The starting design was an 85-residue minibinder set against small ribosomal subunit protein eS24.

Target sequence: MEIEILEEDENPMLHRTDLRVEIQHEDATPERLSVRDSVAAMLNKDADEVVVRKLNTQFGMRKTVGEIRVYEDQKYAQEIEQTHMLERNKIGQEEEA

Starting design: SEEELWKFLGREVERKVEELLKIVAEKLKSSPERREEIERILRRVRRTGRNGRRVAEDKEMTPRFKIRIYRTDLKQLAELREKLQ

The two are predicted to dock like this:
Amino acid sequence: MEIEILEEDENPMLHRTDLRVEIQHEDATPERLSVRDSVAAMLNKDADEVVVRKLNTQFGMRKTVGEIRVYEDQKYAQEIEQTHMLERNKIGQEEEA
Amino acid sequence: SEEELWKFLGREVERKVEELLKIVAEKLKSSPERREEIERILRRVRRTGRNGRRVAEDKEMTPRFKIRIYRTDLKQLAELREKLQ
């Protein structure tokens, strides 16, 4: 896949940047966590600082539009995002034993 | 080719990260008053190293996308080197 930023909106009050991205993919619709990891790599961020909010694929197209929040630190994502969103993006560590 | 280019850039990122880690280690010893600043730079250098491996191992990214990411990483490493001065 390749990812292009369509819109970028800084929100320093919430310690994040809101992105709208276009994802070009060769195969099936990209998985949420694959998009998260690719956006994190593109921005040199840790994966747990990136929240994929929405992925909208046009039927029959190899393009998906994503709405993404990139936090300054994972703690801000944990404070601001709802629990179901944190779970879908695997934010918050599973290493508690 | 694009395949050869992203592999070359990935190796360059690895090399620059290793160089910066050595400089950081020296600066921590010679400039203890800057410890907090230098430790912030160290975290960014280590993050860039992890990112380079993640990109190299990714099987879904196109070569063109990997090239773009690595070029951004090299630019950031150069900026971090300047901050260590």

All structures and binding effects described here came from computation, and none was measured.

The binder met the target with its second and third helices and the loop between them. On helix 2, R47, T48, R50, N51 and R54 faced the target stretch from A40 to E49, where the acidic D46 and E49 offered salt bridges. In the loop, E60 and T62 hydrogen-bonded backbone to backbone with target M1. On helix 3, F65 and I69 covered a nonpolar patch formed by target I3, A41 and M42, while R68 paired with target E4. Each variant was made from the best design so far, called the template, and compared with it.

The N51->F variant was predicted to lose much of its affinity for the target. In the template, N51 on helix 2 rested against target A41 and hydrogen-bonded to its backbone. With phenylalanine there, the binder could not be placed reliably, so there were no new contacts to read. A rigid ring with no hydrogen-bond donor probably fitted poorly so close to the target backbone.

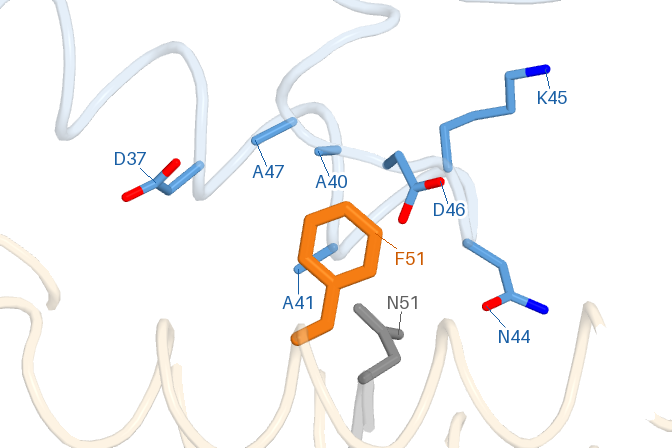
Binder N51->F, with the old side chain in gray, the new one in orange, and target residues including A40, A41 and N44 in blue. In every panel, a dashed line is a polar contact in that particular model; only those that persist from model to model count as bonds in the text.

R54->W, one turn further along helix 2, strongly disfavored binding in the prediction. The arginine had lain against target A40 and A41 and donated a hydrogen bond to the backbone of target K45. This variant also gave no trustworthy binding arrangement. The broad indole may have been hard to accommodate where a slender, flexible chain had fitted.

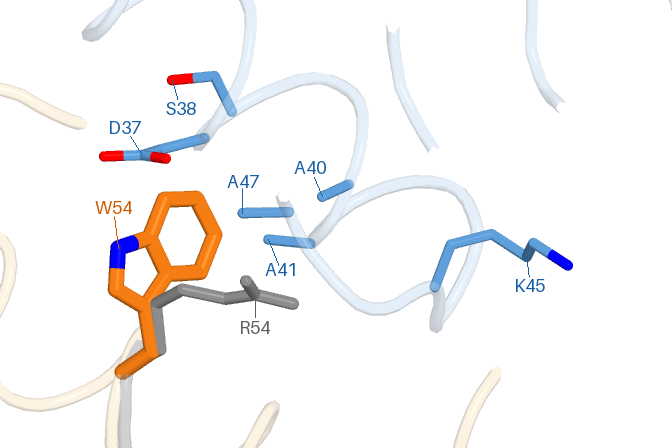
Binder R54->W, laid onto the earlier design's pose, near target A40, A41 and K45.

Following R47->Y, predicted binding was sharply reduced. R47 on helix 2 had leaned on target N44 and K45 and formed salt bridges with target D46 and E49. Tyrosine removed a positive charge from the vicinity of K45, but the position of the binder became uncertain. Pairing with the acids was plausibly worth more than relief from that repulsion. The starting design remained the template.

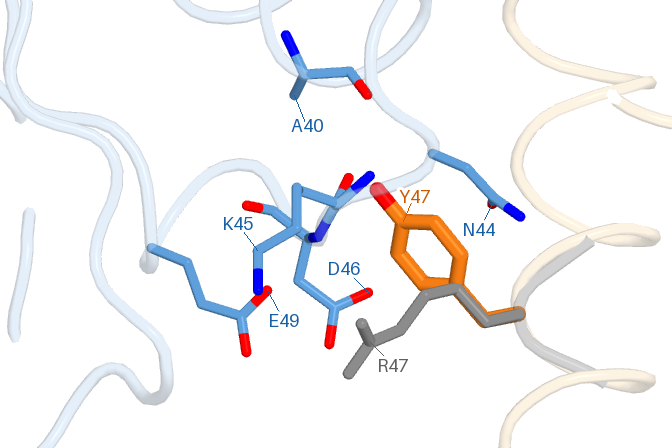
Binder R47->Y, overlaid on the earlier design's pose, with target N44, K45, D46 and E49.

Carrying T62->S in the loop, the binder was expected to attach more firmly. Serine kept the backbone hydrogen bond with target M1 and the hydrogen bond to target E2, while giving up threonine's packing against both. On helix 2, N51 switched its hydrogen bonding from the backbone of target A41 to that of A40 and K45, and binder R54 came away from target A40 and A41. A small hydroxyl side chain seemed sufficient here, although the gain could have arisen either locally or from the shift along the helix. This variant became the template.

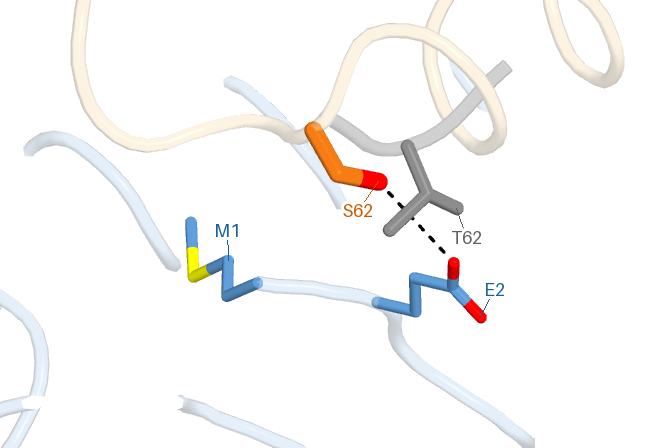
Binder T62->S beside target M1 and E2.

For N51->M, the predicted call was reduced binding. Asparagine had touched target A41 and hydrogen-bonded to the backbone of target A40 and K45. Methionine lay against target A40, A41 and D46 without those bonds. New contacts from binder M61 to target D37 and from binder Q76 to target N44 did not make up the difference. Together with the phenylalanine result, this suggested that position 51 needed a compact polar group able to satisfy exposed backbone.

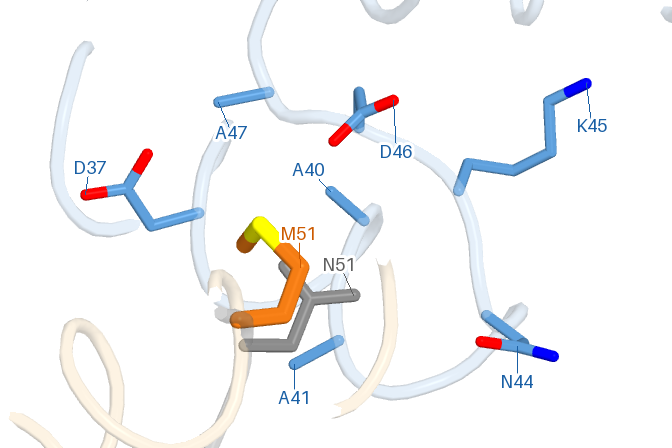
Binder N51->M among target A40, A41, K45 and D46.

With the loop substitution D58->N, the binder was modelled to bind better than the template. Aspartate and asparagine both hydrogen-bonded to target S34. Elsewhere, binder E60 stopped packing against S34 and binder S62 lost its hydrogen bond to target E2, so the contacts did not explain the gain. One possibility was that shedding a negative charge helped against a target rich in acidic residues. The substitution was carried forward alongside T62->S.

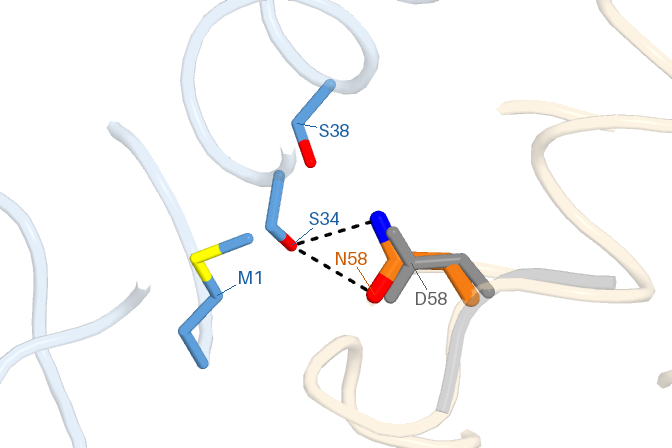
Binder D58->N with target M1, S34 and S38.

The R68->M variant was predicted to lose affinity. From helix 3, R68 had reached a target strand, forming a hydrogen bond to the backbone of I3 and a salt bridge with E4. Methionine found no lasting contact with the target, although binder S62 regained its bond to target E2. A long side chain without charge or donors apparently had little to offer this strand.

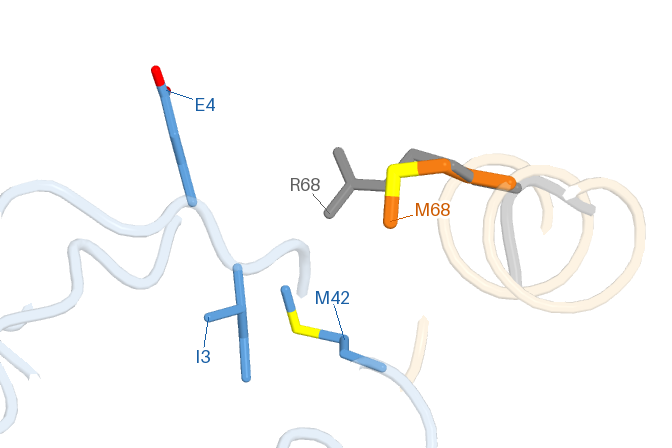
Binder R68->M near target I3, E4 and M42.

R68->K, at the same site, disfavored binding in the model. Lysine retained the positive charge, yet held neither target E4 nor the backbone of target I3 steadily. The bond from binder S62 to target E2 returned again, and binder F65 lost contact with target S38. Both results at position 68 pointed to arginine's reach and its guanidinium group, which can engage an acid and a backbone carbonyl at once. R68 stayed in the template.

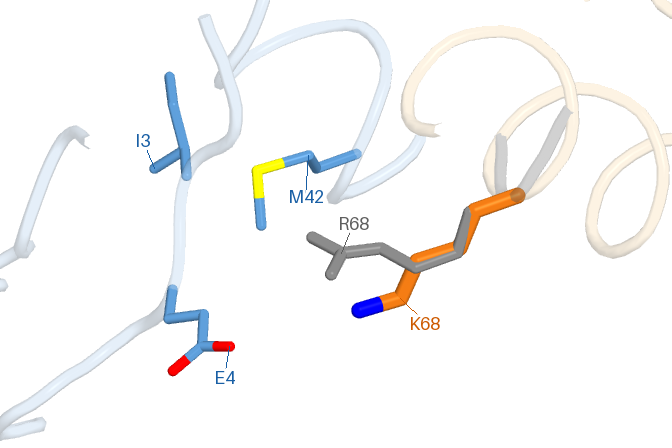
Binder R68->K near target I3, E4 and M42.

Following M61->Y in the loop, computed binding was greatly reduced. Methionine had only grazed target M1 and S38, whereas tyrosine pressed against both and hydrogen-bonded to S38. Binder D73 and Q76 also picked up contacts with target N44. On helix 2, however, R47 left target N44, R50 lost its salt bridge with target D46, and N51 lost its bond to the backbone of target K45. The larger ring may have shifted the binder, gaining local contact at the expense of that helix.

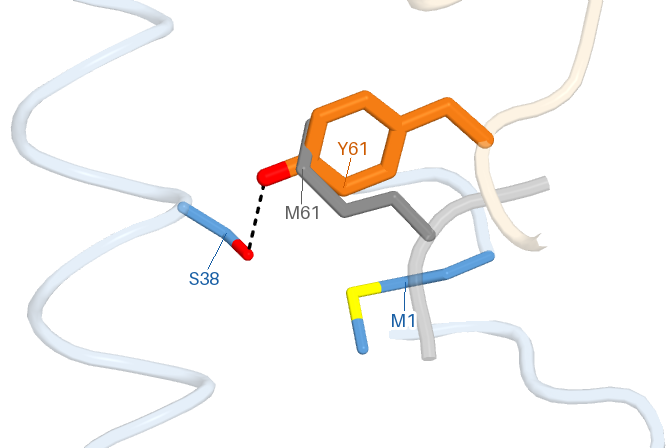
Binder M61->Y beside target M1 and S38.

Carrying N58->T, the binder was expected to attach far less firmly. The hydrogen bond to target S34 disappeared, and threonine merely brushed target S38. Nearby, binder E60 lost its contacts with target P30 and E31, including a hydrogen bond to the E31 backbone. Binder R54 gained contact with target D37, while binder R47 came close to the like charge of target K45. The shorter, branched side chain probably altered the shape of the loop, and N58 was retained.

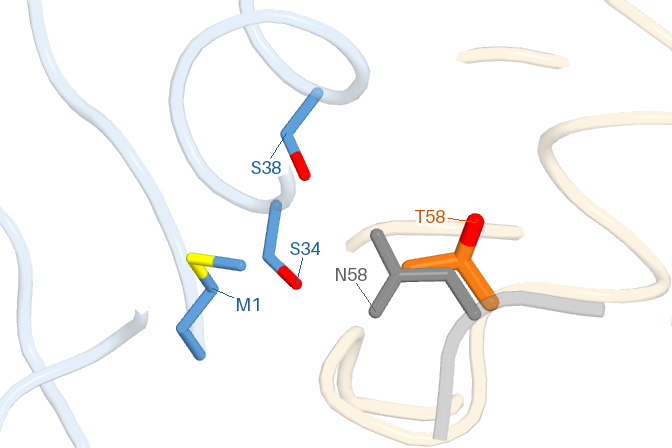
Binder N58->T with target M1, S34 and S38.

The prediction for T48->Q, on helix 2, was weaker binding. Threonine had hydrogen-bonded to target N44, while glutamine only rested against it. Binder R47 again approached the positive charge of target K45. Glutamine can form hydrogen bonds too, but its longer chain presumably put the polar group beyond the spot that the threonine hydroxyl had occupied.

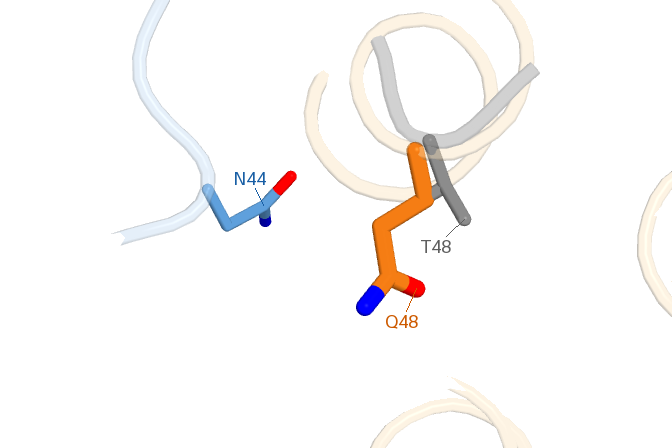
Binder T48->Q next to target N44.

With F65->Y on helix 3, the binder was computed to bind worse than the template. Phenylalanine had nestled among target E2, I3, S38 and M42. Tyrosine kept E2 and I3 and hydrogen-bonded to S38, but both it and binder I69 lost contact with target M42. Accommodating the hydroxyl seemed to draw the helix away from this nonpolar patch, a cost that the new hydrogen bond did not repay.

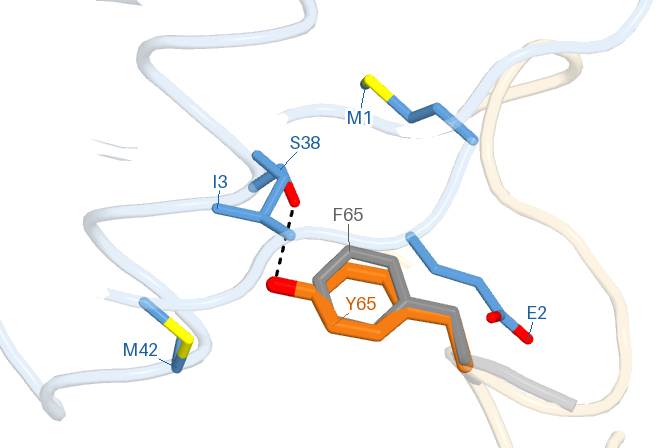
Binder F65->Y among target E2, I3, S38 and M42.

The R54->Q variant was predicted to lose a great deal of affinity. In this template, R54 made only glancing contact with target D37 and A47, and glutamine kept a similarly faint contact with D37. So small a difference did not account for so large a drop. The template still held only T62->S and D58->N.

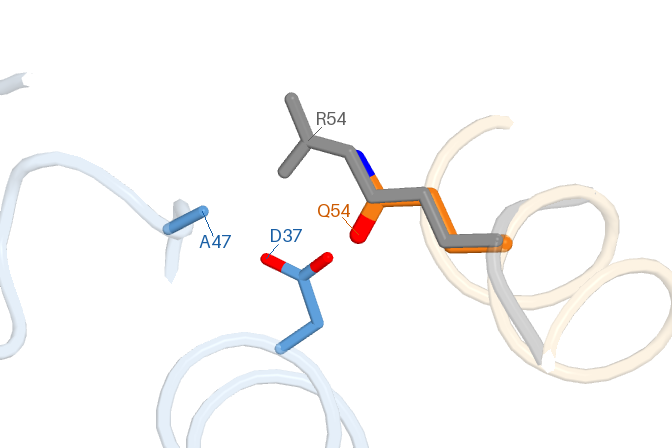
Binder R54->Q near target D37 and A47.

D73->Y, on helix 3, favored binding in the prediction. Aspartate had made no persistent contact with the target. Tyrosine reached across to lie against target N44 and hydrogen-bond to the backbone of target A41. Binder N51 gained a hydrogen bond to target N44, and binder S62 both bonded to and packed against target E2. In exchange, binder R47 left target N44, N51 left target A41, and N58 lost its bond to target S34. The likely benefit was that an idle acid had given way to a ring long enough to span the gap and present a hydroxyl to the backbone. This variant became the template.

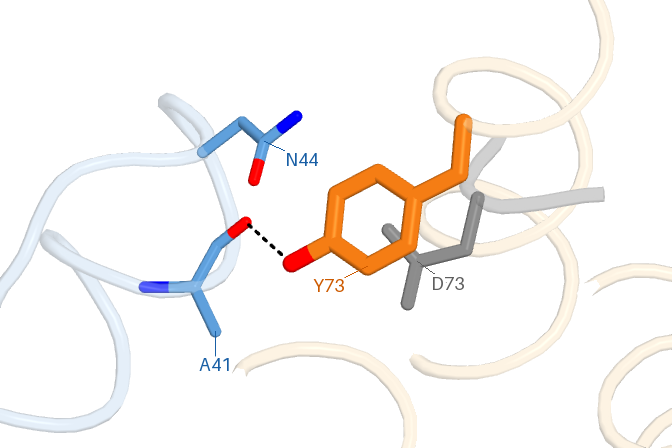
Binder D73->Y with target A41 and N44.

Following I69->E on helix 3, modelled binding was severely reduced. Isoleucine had covered target A41 and M42, and glutamate touched only M42. The neighbouring binder R68 lost both its bond to the backbone of target I3 and its salt bridge with target E4, and binder S62 stopped packing against target E2. Gains elsewhere, including a salt bridge from binder R54 to target D37, did not compensate. Placing a carboxylate on a nonpolar surface was probably costly, and it may also have diverted R68.

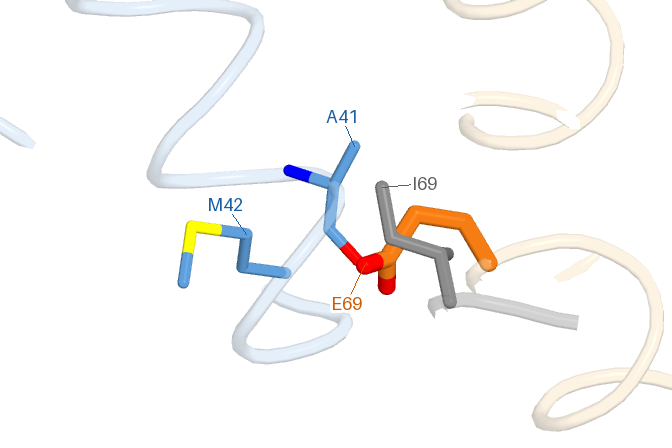
Binder I69->E beside target A41 and M42.

Carrying R54->M, the binder was predicted to bind about as well as the template. Arginine had by then only skimmed target D46, and methionine settled against target A41. A positive charge therefore seemed dispensable at position 54, at least in this template. A flexible chain with a long nonpolar stretch, common to arginine and methionine, might explain why both fared better than tryptophan or glutamine, though those substitutions were made in earlier templates. The substitution was not carried forward.

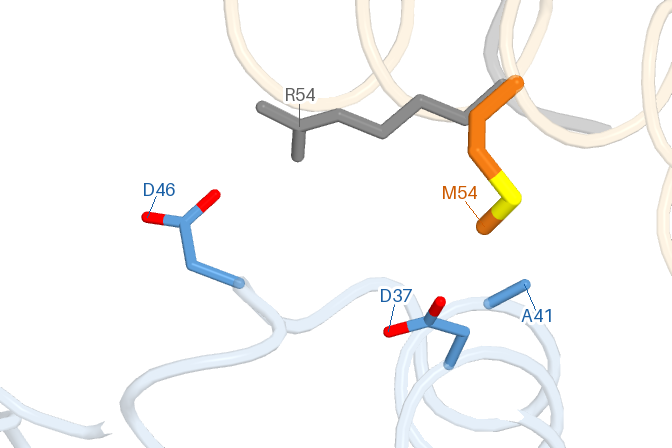
Binder R54->M near target D37, A41 and D46.

The best design overall combined T62->S, D58->N and D73->Y. It was predicted to bind far better than the starting design, and its interface was modelled with confidence.

Final design: SEEELWKFLGREVERKVEELLKIVAEKLKSSPERREEIERILRRVRRTGRNGRRVAENKEMSPRFKIRIYRTYLKQLAELREKLQ

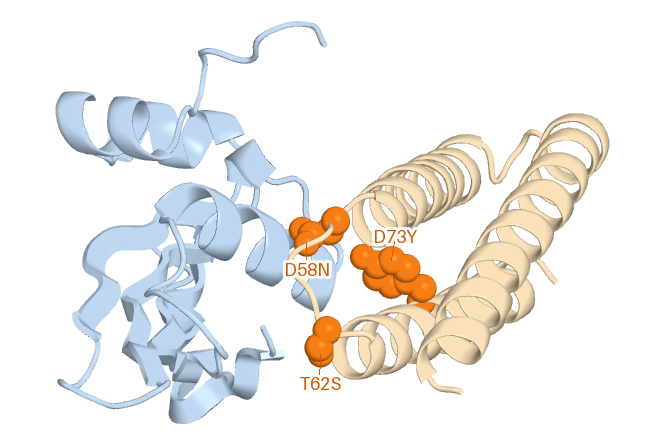
The whole final complex, with the target in pale blue, the binder in pale orange, and the side chains changed by D58->N, T62->S and D73->Y as orange spheres.

Taken together, the predictions favored a binder that met the target's N44 to E49 stretch with positive charge and short polar side chains. In the final design, binder R47 and R50 paired with target E49 and D46 respectively. Binder T48, N51 and Q76 hydrogen-bonded to target N44, and N51 also reached the backbone of target K45. Tyrosine at binder position 73 added packing on N44 and a bond to the backbone of target A41. Over the target's nonpolar patch at I3, A41 and M42, the predictions favored the purely hydrophobic F65 and I69, flanked by arginines facing the acidic strand, R64 toward target E2 and R68 toward target E4. In the binder loop, where E60 and S62 paired with the backbone of target M1, they preferred a neutral asparagine at 58, a flexible methionine at 61 and a small serine at 62. Position 54 accepted arginine or methionine.

The predictions disfavored the aromatic residues tried at binder positions 47, 51, 54 and 61, as well as a hydroxyl at 65 or a negative charge at 69. They also went against methionine at 51, glutamine at 48 or 54, threonine at 58, and lysine or methionine at 68. Added bulk was favored at position 73, where the original side chain had no steady hold on the target, but at positions already in contact it tended to cost the interactions the binder had.